The target is the RNA polymerase sigma-70 region 4 domain-containing protein of Lentilactobacillus senioris, possibly a single domain of it: MVFNAKKYIESILHDYPYCDQYINDRVKNMVQEAAEESLRNSNKDLTEKQIKEALYDGYKDPTIKDPKIWALKRDNNLAGLQDNQDVINACLAELNEHDLKIIAAVFFSDYRTATEAAEHLHVSGAKVSRVANKFIKAVAKRKGFEL

The starting design is an 85-residue minibinder: MSFREAFWDFFVDPDSLESFLAVLARSAEERDLSDEQKELVKQLVDAAKARKAVSDDPSASNKEKREAFIEPIKIFFLLKDVLDE

Co-folded model of the target and the binder:
């Protein structure tokens, strides 16, 4: 399979509204797995729920250095989701409101085409394409891709 | 008017807030929502009101404007497949 940087950037832009949910789901899955390992390897009287609560509390506390908590904080998939969110947020912060509406309509809405977005916003399809392509290039640059 | 259409009309023109909230309430009442989904509906109401309030505030910072702009979209995507029929 040939890597296509533009398609990758478009995919993370379409996923952007779900980033918080995806991050929370990843943390939940990692906490579940860590709790199950803890139960298998311990004679403690703690319930699974109590262990999960301790893991969540440790994950949220930046001062905790427990090895299991440290592994949660350093997960590569989680770091990737957070980086995507941070990069896109930084690029969105540079847009005026008009261009922000265009980007939201193109990537974050459920309109099926740029023409649909342009009609709703009462702007030309050429303007929509120009703003969208410039934004894709800005995100790509921050991610380290040259488009 | 569908939930999807009402949301995007409000998003483009925050003066449509009350129309959107009416559609949101009706859409939520027509469905058997989970407790998590009901909380998301409440969060969308709050985010929509914040979008409108920031839109009306000429002294709002650029950060406030962008946060109020983006947050309703994030919540909309969590609810759209449930509320839009």
């Amino acid at each position: 399979m040939v890597f296509n940087a533009k398609k990758y950037i478009e995919s993370i832009l379409h996923d952007y509204p779900y980033c918080d949910q995806y991050i929370n789901d990843r943390v939940k899955n990692m906490v579940q797995e860590a709790a199950e390992e803890s139960l298998r390897n311990s004679n403690k009287d703690l319930t699974e729920k109590q262990i999960k609560e301790a893991l969540y509390d440790g994950y949220k506390d930046p001062t905790i250095k427990d090895p299991k908590i440290w592994a949660l904080k350093r997960d590569n998939n989680l770091a990737g989701l957070q980086d995507n969110q941070d990069v896109i947020n930084a690029c969105l912060a540079e847009l005026n409101e008009h261009d922000l509406k265009i980007i939201a309509a193109v990537f974050f809405s459920d309109y099926r085409t740029a023409t649909e977005a342009a009609e709703h916003l009462h702007v030309s399809g050429a303007k929509v394409s120009r703003v969208a392509n410039k934004f894709i290039k800005a995100v790509a640059k921050r991610k380290g891709f040259e488009l | 008017m569908s939930f999807r259409e009402a949301f995007w009309d409000f998003f483009v023109d925050p003066d449509s807030l009350e129309s959107f909230l009416a559609v949101l309430a009706r859409s939520a009442e027509e469905r058997d929502l989970s407790d998590e989904q009901k909380e998301l509906v409440k969060q969308l109401v709050d985010a929509a009101k914040a979008r409108k309030a920031v839109s009306d505030d000429p002294s709002a910072s650029n950060k406030e404007k962008r946060e109020a702009f983006i947050e309703p979209i994030k919540i909309f995507f969590l609810l759209k497949d449930v509320l839009d029929e």

The site on the target combines a largely nonpolar helical surface (Y16, P17, Y18, L92, L100, A104, F108) with charged residues such as D20, E97 and K101, a loop from S109 to Y111, and a helix carrying H120 and L121. The binder meets it mainly through helices 1 and 4. All structures and outcomes described here are model predictions, untested by experiment. Each step is compared with the reference, the best design up to that point.

The first step swaps F to A at position 77, in binder helix 4, where the ring lies against target P17, Y18 and F108. The variant's interface is predicted to bind better, and it becomes the reference. Alanine keeps P17 and Y18 but gives up F108, suggesting that the ring crowds this spot.

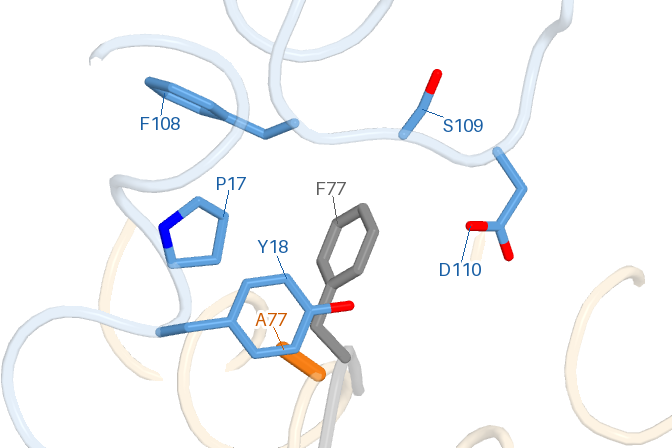
F to A at position 77 near target P17, Y18 and F108, with the old side chain gray, the new one orange and target residues blue. Each close-up shows one of several predicted models, with close polar atoms joined by dashes; the text follows the consensus of the predictions, so the two can differ.

Next comes W to M at position 8, in helix 1, where tryptophan rests on target F108 and S109. Predicted affinity slips, and W8 stays. Methionine trades F108 for Y111, and binder F11 picks up target A105. A flexible chain may cover this surface less well than a broad ring.

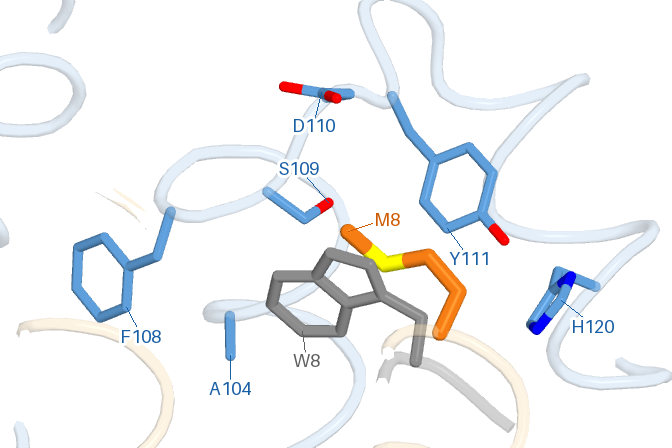
W to M at position 8, near target F108, S109 and Y111.

Step three pairs D to N at position 9 with F to Q at position 11. D9 grazes target H120, while F11 leans on K101 and A104. The modelled grip is tighter than before, and both swaps are kept. N9 still grazes H120 and Q11 only brushes K101. Binder K80 gains contact with target D110, while binder R51 loses its salt bridge to E97. These contacts offer no clear explanation, and neither swap can be credited alone.

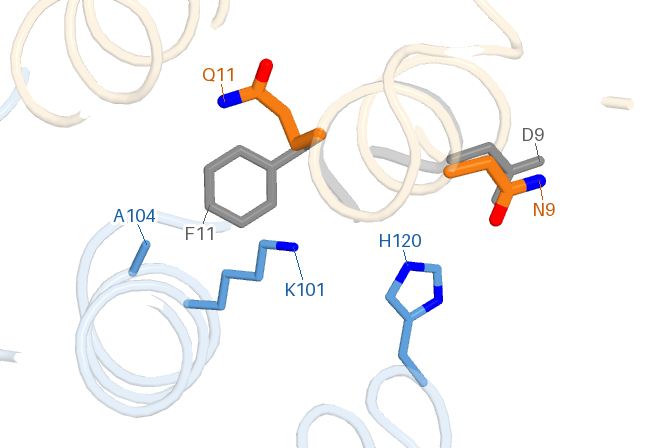
D to N at position 9 and F to Q at position 11, near target K101, A104 and H120.

The fourth step makes W to K at position 8. Tryptophan now touches target A104, S109, Y111 and H120, with a backbone hydrogen bond to the last. The interface is predicted to bind far worse, so the reference stands. The variant cannot be placed reliably on the target, which suggests that this version of the binder depends on the ring's broad contact.

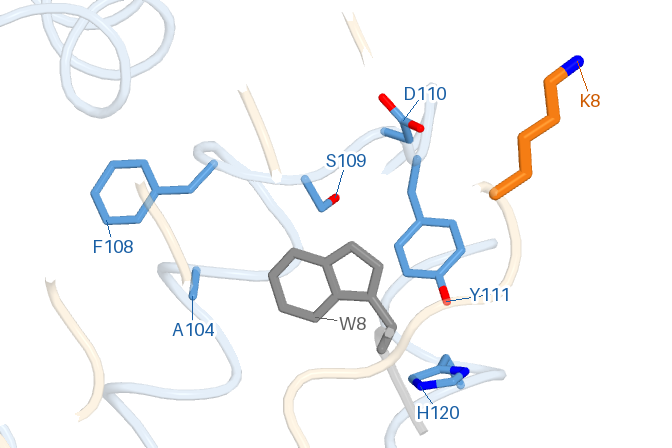
W to K at position 8, laid onto the earlier pose near target A104, S109, Y111 and H120.

Step five swaps K to H at position 80, in helix 4, where lysine hydrogen-bonds to target Y18 and forms a salt bridge with D110. Computed affinity falls sharply, and K80 is retained. Histidine merely skims Y18. Being shorter and mostly neutral, it probably cannot replace lysine's charge pairing.

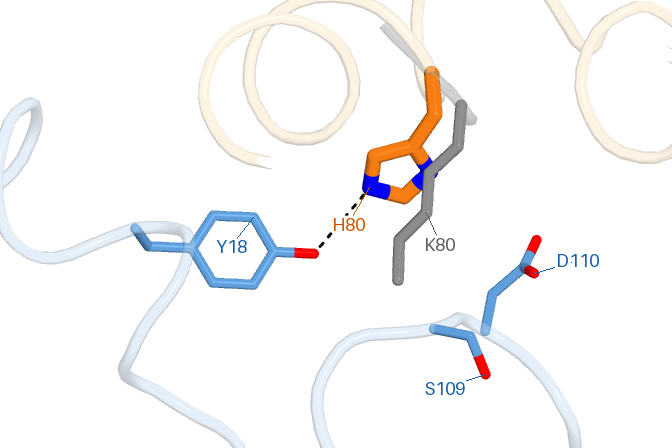
K to H at position 80, near target Y18 and D110.

The sixth step combines R to L at position 4, R to E at position 66 and I to F at position 73. R4 contacts target D110, R66 lies along L92, A93 and L100, and I73 sits on P17 and F108. The predicted grip is far looser, and the set is dropped. L4 hardly reaches D110, E66 keeps the same neighbours and hydrogen-bonds to the A93 backbone, and F73 shifts to A104. Lost charge near D110 or excess bulk at 73 could each contribute.

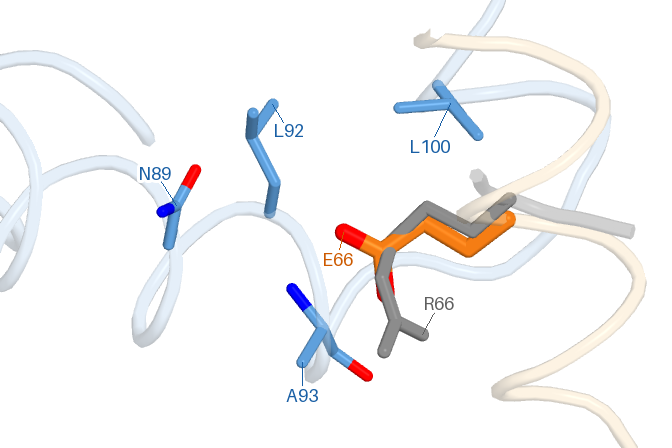
R to E at position 66, near target L92, A93 and L100.

Step seven makes A to Y at position 77, where alanine touches target Y18. The modelled interface binds much worse, and A77 remains. No dependable bound arrangement emerges. Together with the first step, this implies too little room for an aromatic ring.

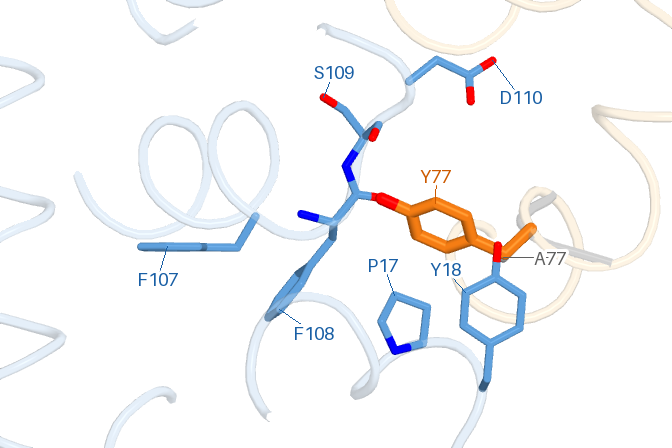
A to Y at position 77, laid onto the earlier pose near target P17, Y18 and F108.

The eighth step swaps I to L at position 73, which nestles against target P17 and F108. Predicted affinity drops steeply, leaving the reference unchanged. Leucine holds F108 but loses P17. The two side chains are the same size, so the position of the branch probably matters.

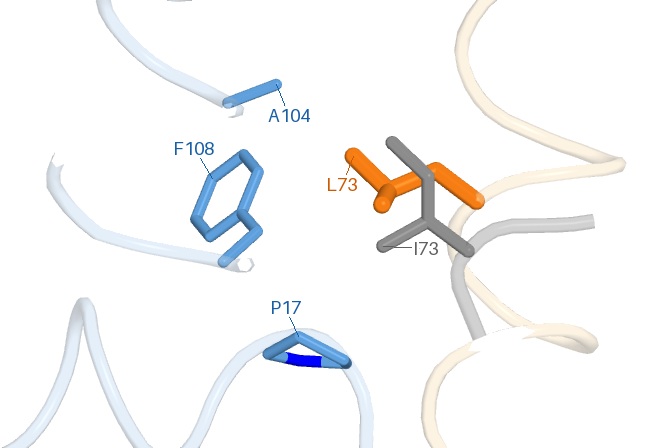
I to L at position 73, near target P17 and F108.

Step nine joins I to Q at position 70 with L to Y at position 78. I70 contacts target F108, and L78 lightly meets Y18 and Q21. The computed grip is much looser, and neither swap is kept. The binder's placement becomes uncertain. A polar amide may suit the F108 surface poorly, though the larger tyrosine could also be responsible.

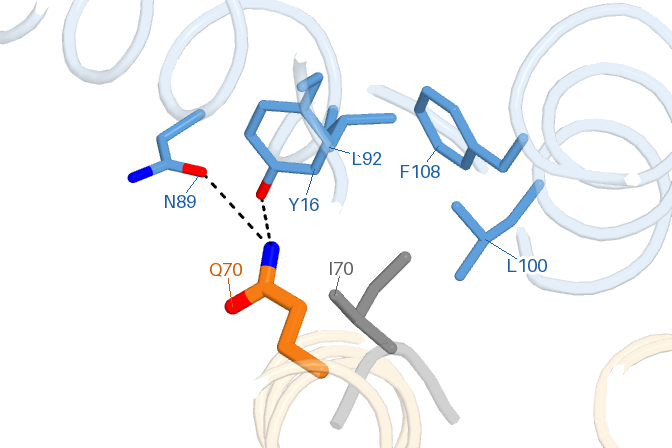
I to Q at position 70, near target Y16, L92, L100 and F108.

The tenth step makes F to Y at position 76, a helix 4 residue just within reach of target D110. The interface is predicted to bind better, and this variant becomes the reference. Tyrosine settles against D110 and hydrogen-bonds to it. The added hydroxyl, a natural partner for a carboxylate, is the likely reason.

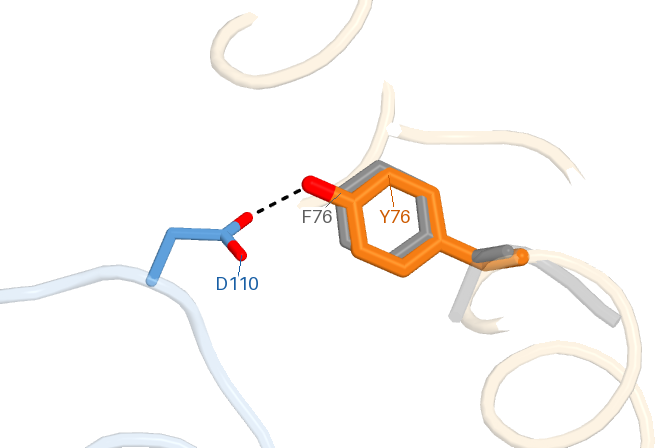
F to Y at position 76, beside target D110.

Step eleven brings together W to M at position 8, V to E at position 12 and K to N at position 80. W8 covers target A104, F108 and S109, V12 rests on H120, and K80 pairs with D110. Expected affinity slips, and the reference stands. M8 moves to Y111 and H120, E12 turns to L121, and N80 offers D110 only a neutral hydrogen bond. The lost ring and salt bridge are both plausible costs.

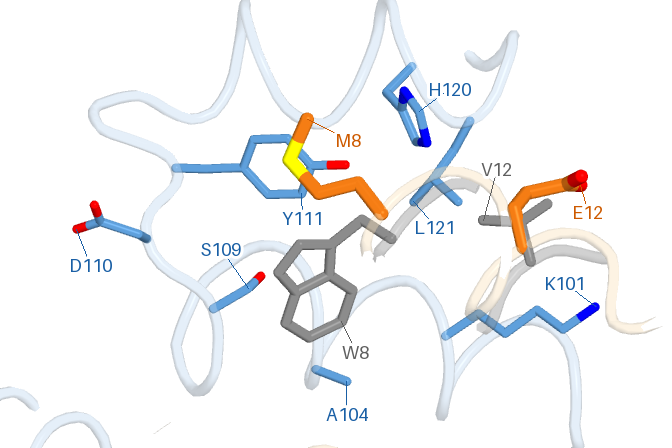
W to M at position 8 and V to E at position 12, near target A104, S109, Y111, H120 and L121.

The twelfth step swaps R to K at position 31, a binder loop residue without lasting target contact. The predicted grip is about as tight as before, and R31 stays. Lysine is equally uninvolved and preserves the charge, so little change is unsurprising.

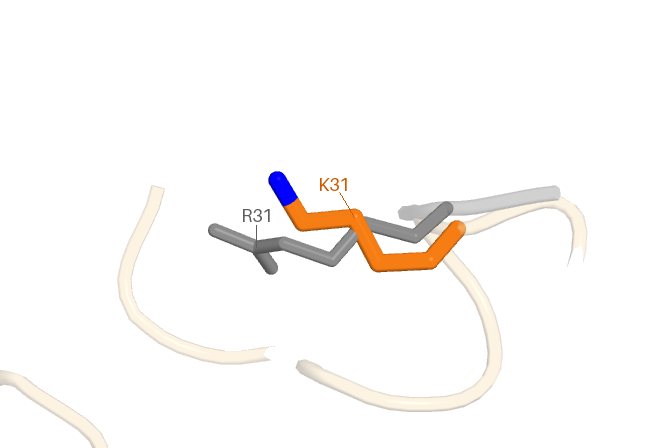
R to K at position 31, with no target residue close enough to draw.

Step thirteen makes I to A at position 73, again the residue against target P17 and F108. The modelled interface binds far worse, and the swap is discarded. No trustworthy placement results, probably because a methyl group leaves this nonpolar patch unfilled.

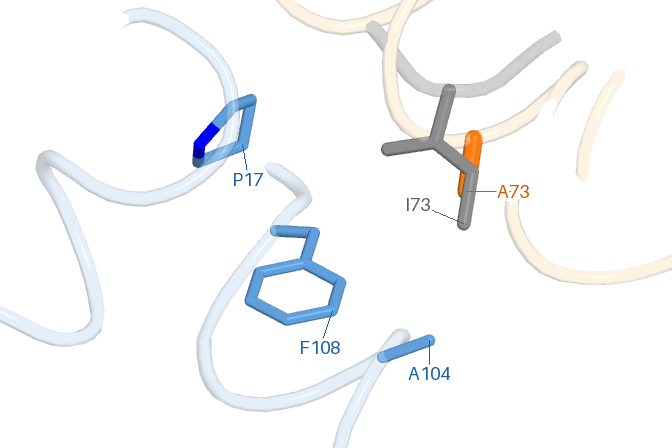
I to A at position 73, near target P17, A104 and F108.

The fourteenth step pairs R to Q at position 51, in helix 3, with Y to L at position 76. R51 lies near the like charge of target K101, and Y76 hydrogen-bonds to D110. Computed affinity falls heavily, so both originals remain. Q51 makes no lasting contact, L76 only grazes Y111, and binder W8, I73 and K80 lose some of their contacts. Losing the hydrogen bond may outweigh any relief of repulsion, though the two effects are not separated.

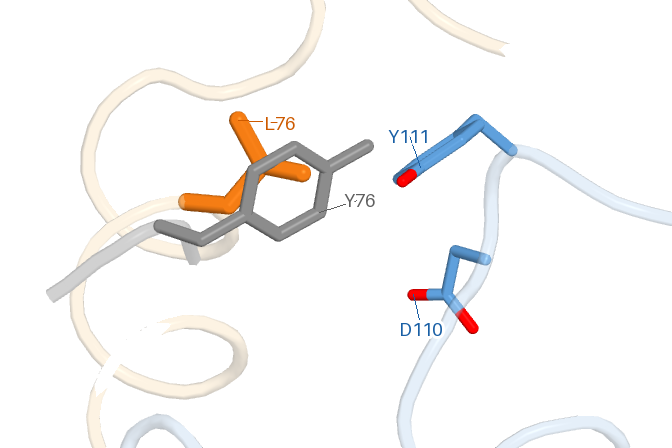
Y to L at position 76, near target D110 and Y111.

Step fifteen combines W to K at position 8, I to L at position 70 and L to T at position 78. W8 covers target A104, F108 and S109, I70 loosely borders Y16, L92, L100 and F108, and L78 rests on Q21. The predicted grip is tighter than before, and all three swaps enter the reference. K8 lies against Y111, L70 seats on L92 and F108, and T78 skims Q21, while binder K74 loses its salt bridge to target D20. Firmer packing at 70 may help, but no swap is isolated. Lysine at 8 fared very poorly in step four, so its effect seems to depend on the accompanying swaps or on Y76.

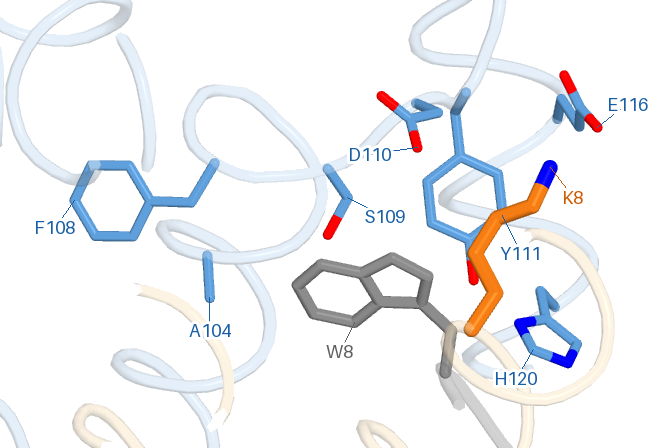
W to K at position 8, near target F108, S109, Y111 and H120.

The sixteenth step makes V to I at position 12, F to E at position 69 and I to V at position 73. V12 touches target H120 and L121, F69 spans L100, K101 and A104, and I73 meets P17. The interface is predicted to bind much worse, and the set is dropped. The complex cannot be modelled with confidence. Replacing a ring with a carboxylate on a mostly nonpolar surface is a plausible cause, as is trimming residue 73.

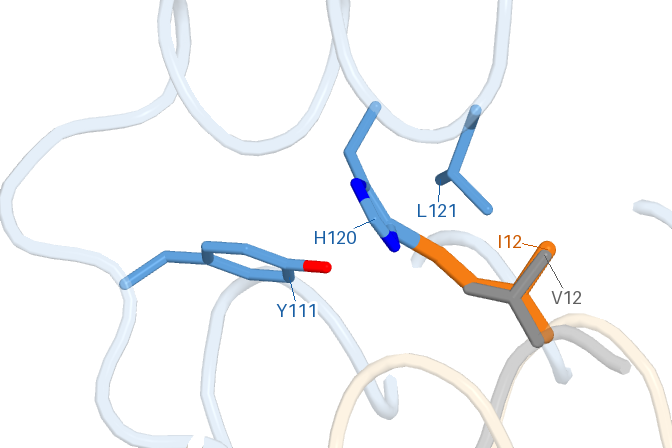
V to I at position 12, near target Y111, H120 and L121.

Step seventeen revisits I to A at position 73, whose isoleucine now rests on target P17 alone. Modelled affinity plunges, and I73 is retained. Alanine scarcely reaches P17, suggesting that this reference also needs the larger side chain.

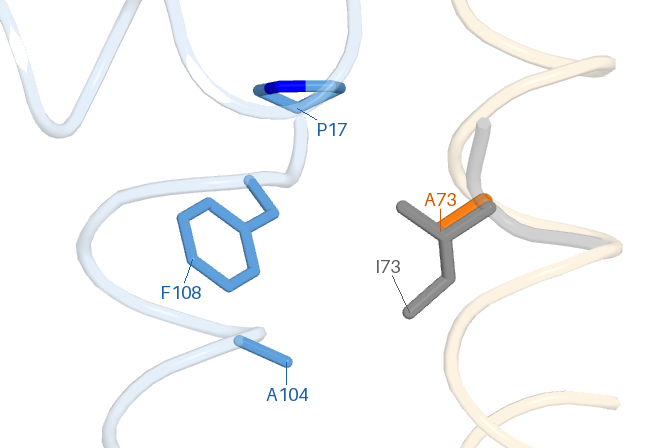
I to A at position 73, beside target P17, A104 and F108.

The eighteenth step combines K to N at position 8, K to S at position 65 and K to H at position 80. K8 touches target Y111, K65 brushes E97, and K80 bonds with Y18 and D110. The computed grip is looser, and the reference stands. N8 keeps Y111, S65 loses contact, and H80 leans on Y18 without either bond. Binder D84 now sits near target D110, so removing positive charge may leave two acids repelling each other.

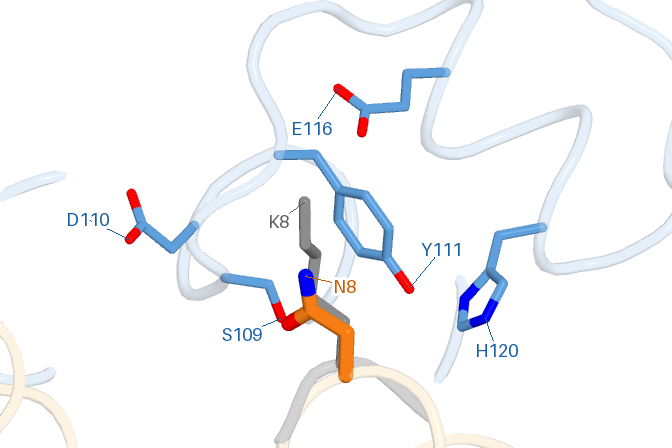
K to N at position 8, near target S109, D110 and Y111.

Step nineteen swaps K to S at position 80, the partner of target Y18 and D110. The interface is predicted to bind worse, and K80 stays. Serine holds neither residue, and binder D84 again lies close to D110. Lysine's reach and charge both appear useful here.

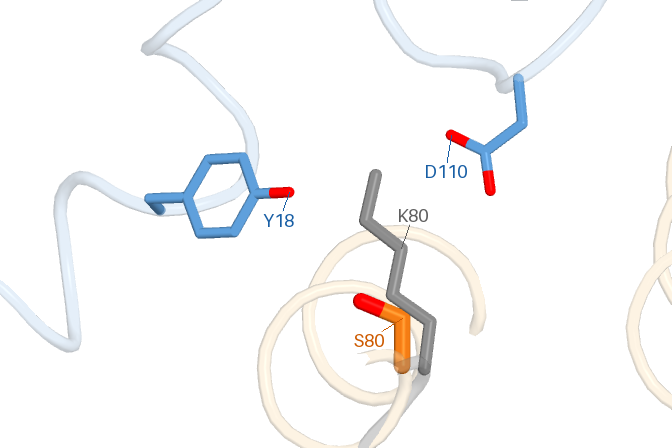
K to S at position 80, near target Y18 and D110.

The best design overall comes from step fifteen and carries K8, N9, Q11, L70, Y76, A77 and T78. It is predicted to bind far better than the start, with a confidently modelled interface: MSFREAFKNFQVDPDSLESFLAVLARSAEERDLSDEQKELVKQLVDAAKARKAVSDDPSASNKEKREAFLEPIKIYATLKDVLDE

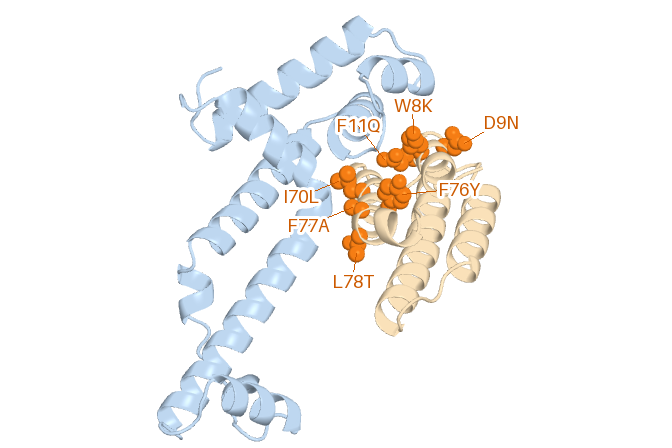
The final complex, with the target pale blue, the binder pale orange and side chains that differ from the start as orange spheres.

For this target, the predictions favor a closely fitted nonpolar face on binder helix 4. Isoleucine at 73 sits against target P17, and a small residue at 77 fits beside P17 and Y18. Leucine at 70 covers target L92 and F108, and phenylalanine at 69 covers L100, K101 and A104, although the evidence for these two comes from combined swaps. Next to this face, target D110 is best served by hydrogen-bond donors and positive charge: tyrosine at 76, lysine at 80 and, less certainly, arginine at 4.

On helix 1 of the best design, V12 rests on target H120 and L121, while N9 and Q11 hydrogen-bond to H120 and S109. Position 8 depends on context, with tryptophan preferred in the single swaps and lysine accepted only alongside other changes. The predictions argue against aromatic bulk at 77, shrinking or reshaping I73, and removing the lysine at 80, and more tentatively against polar residues at 69 and 70 or losing the tyrosine at 76.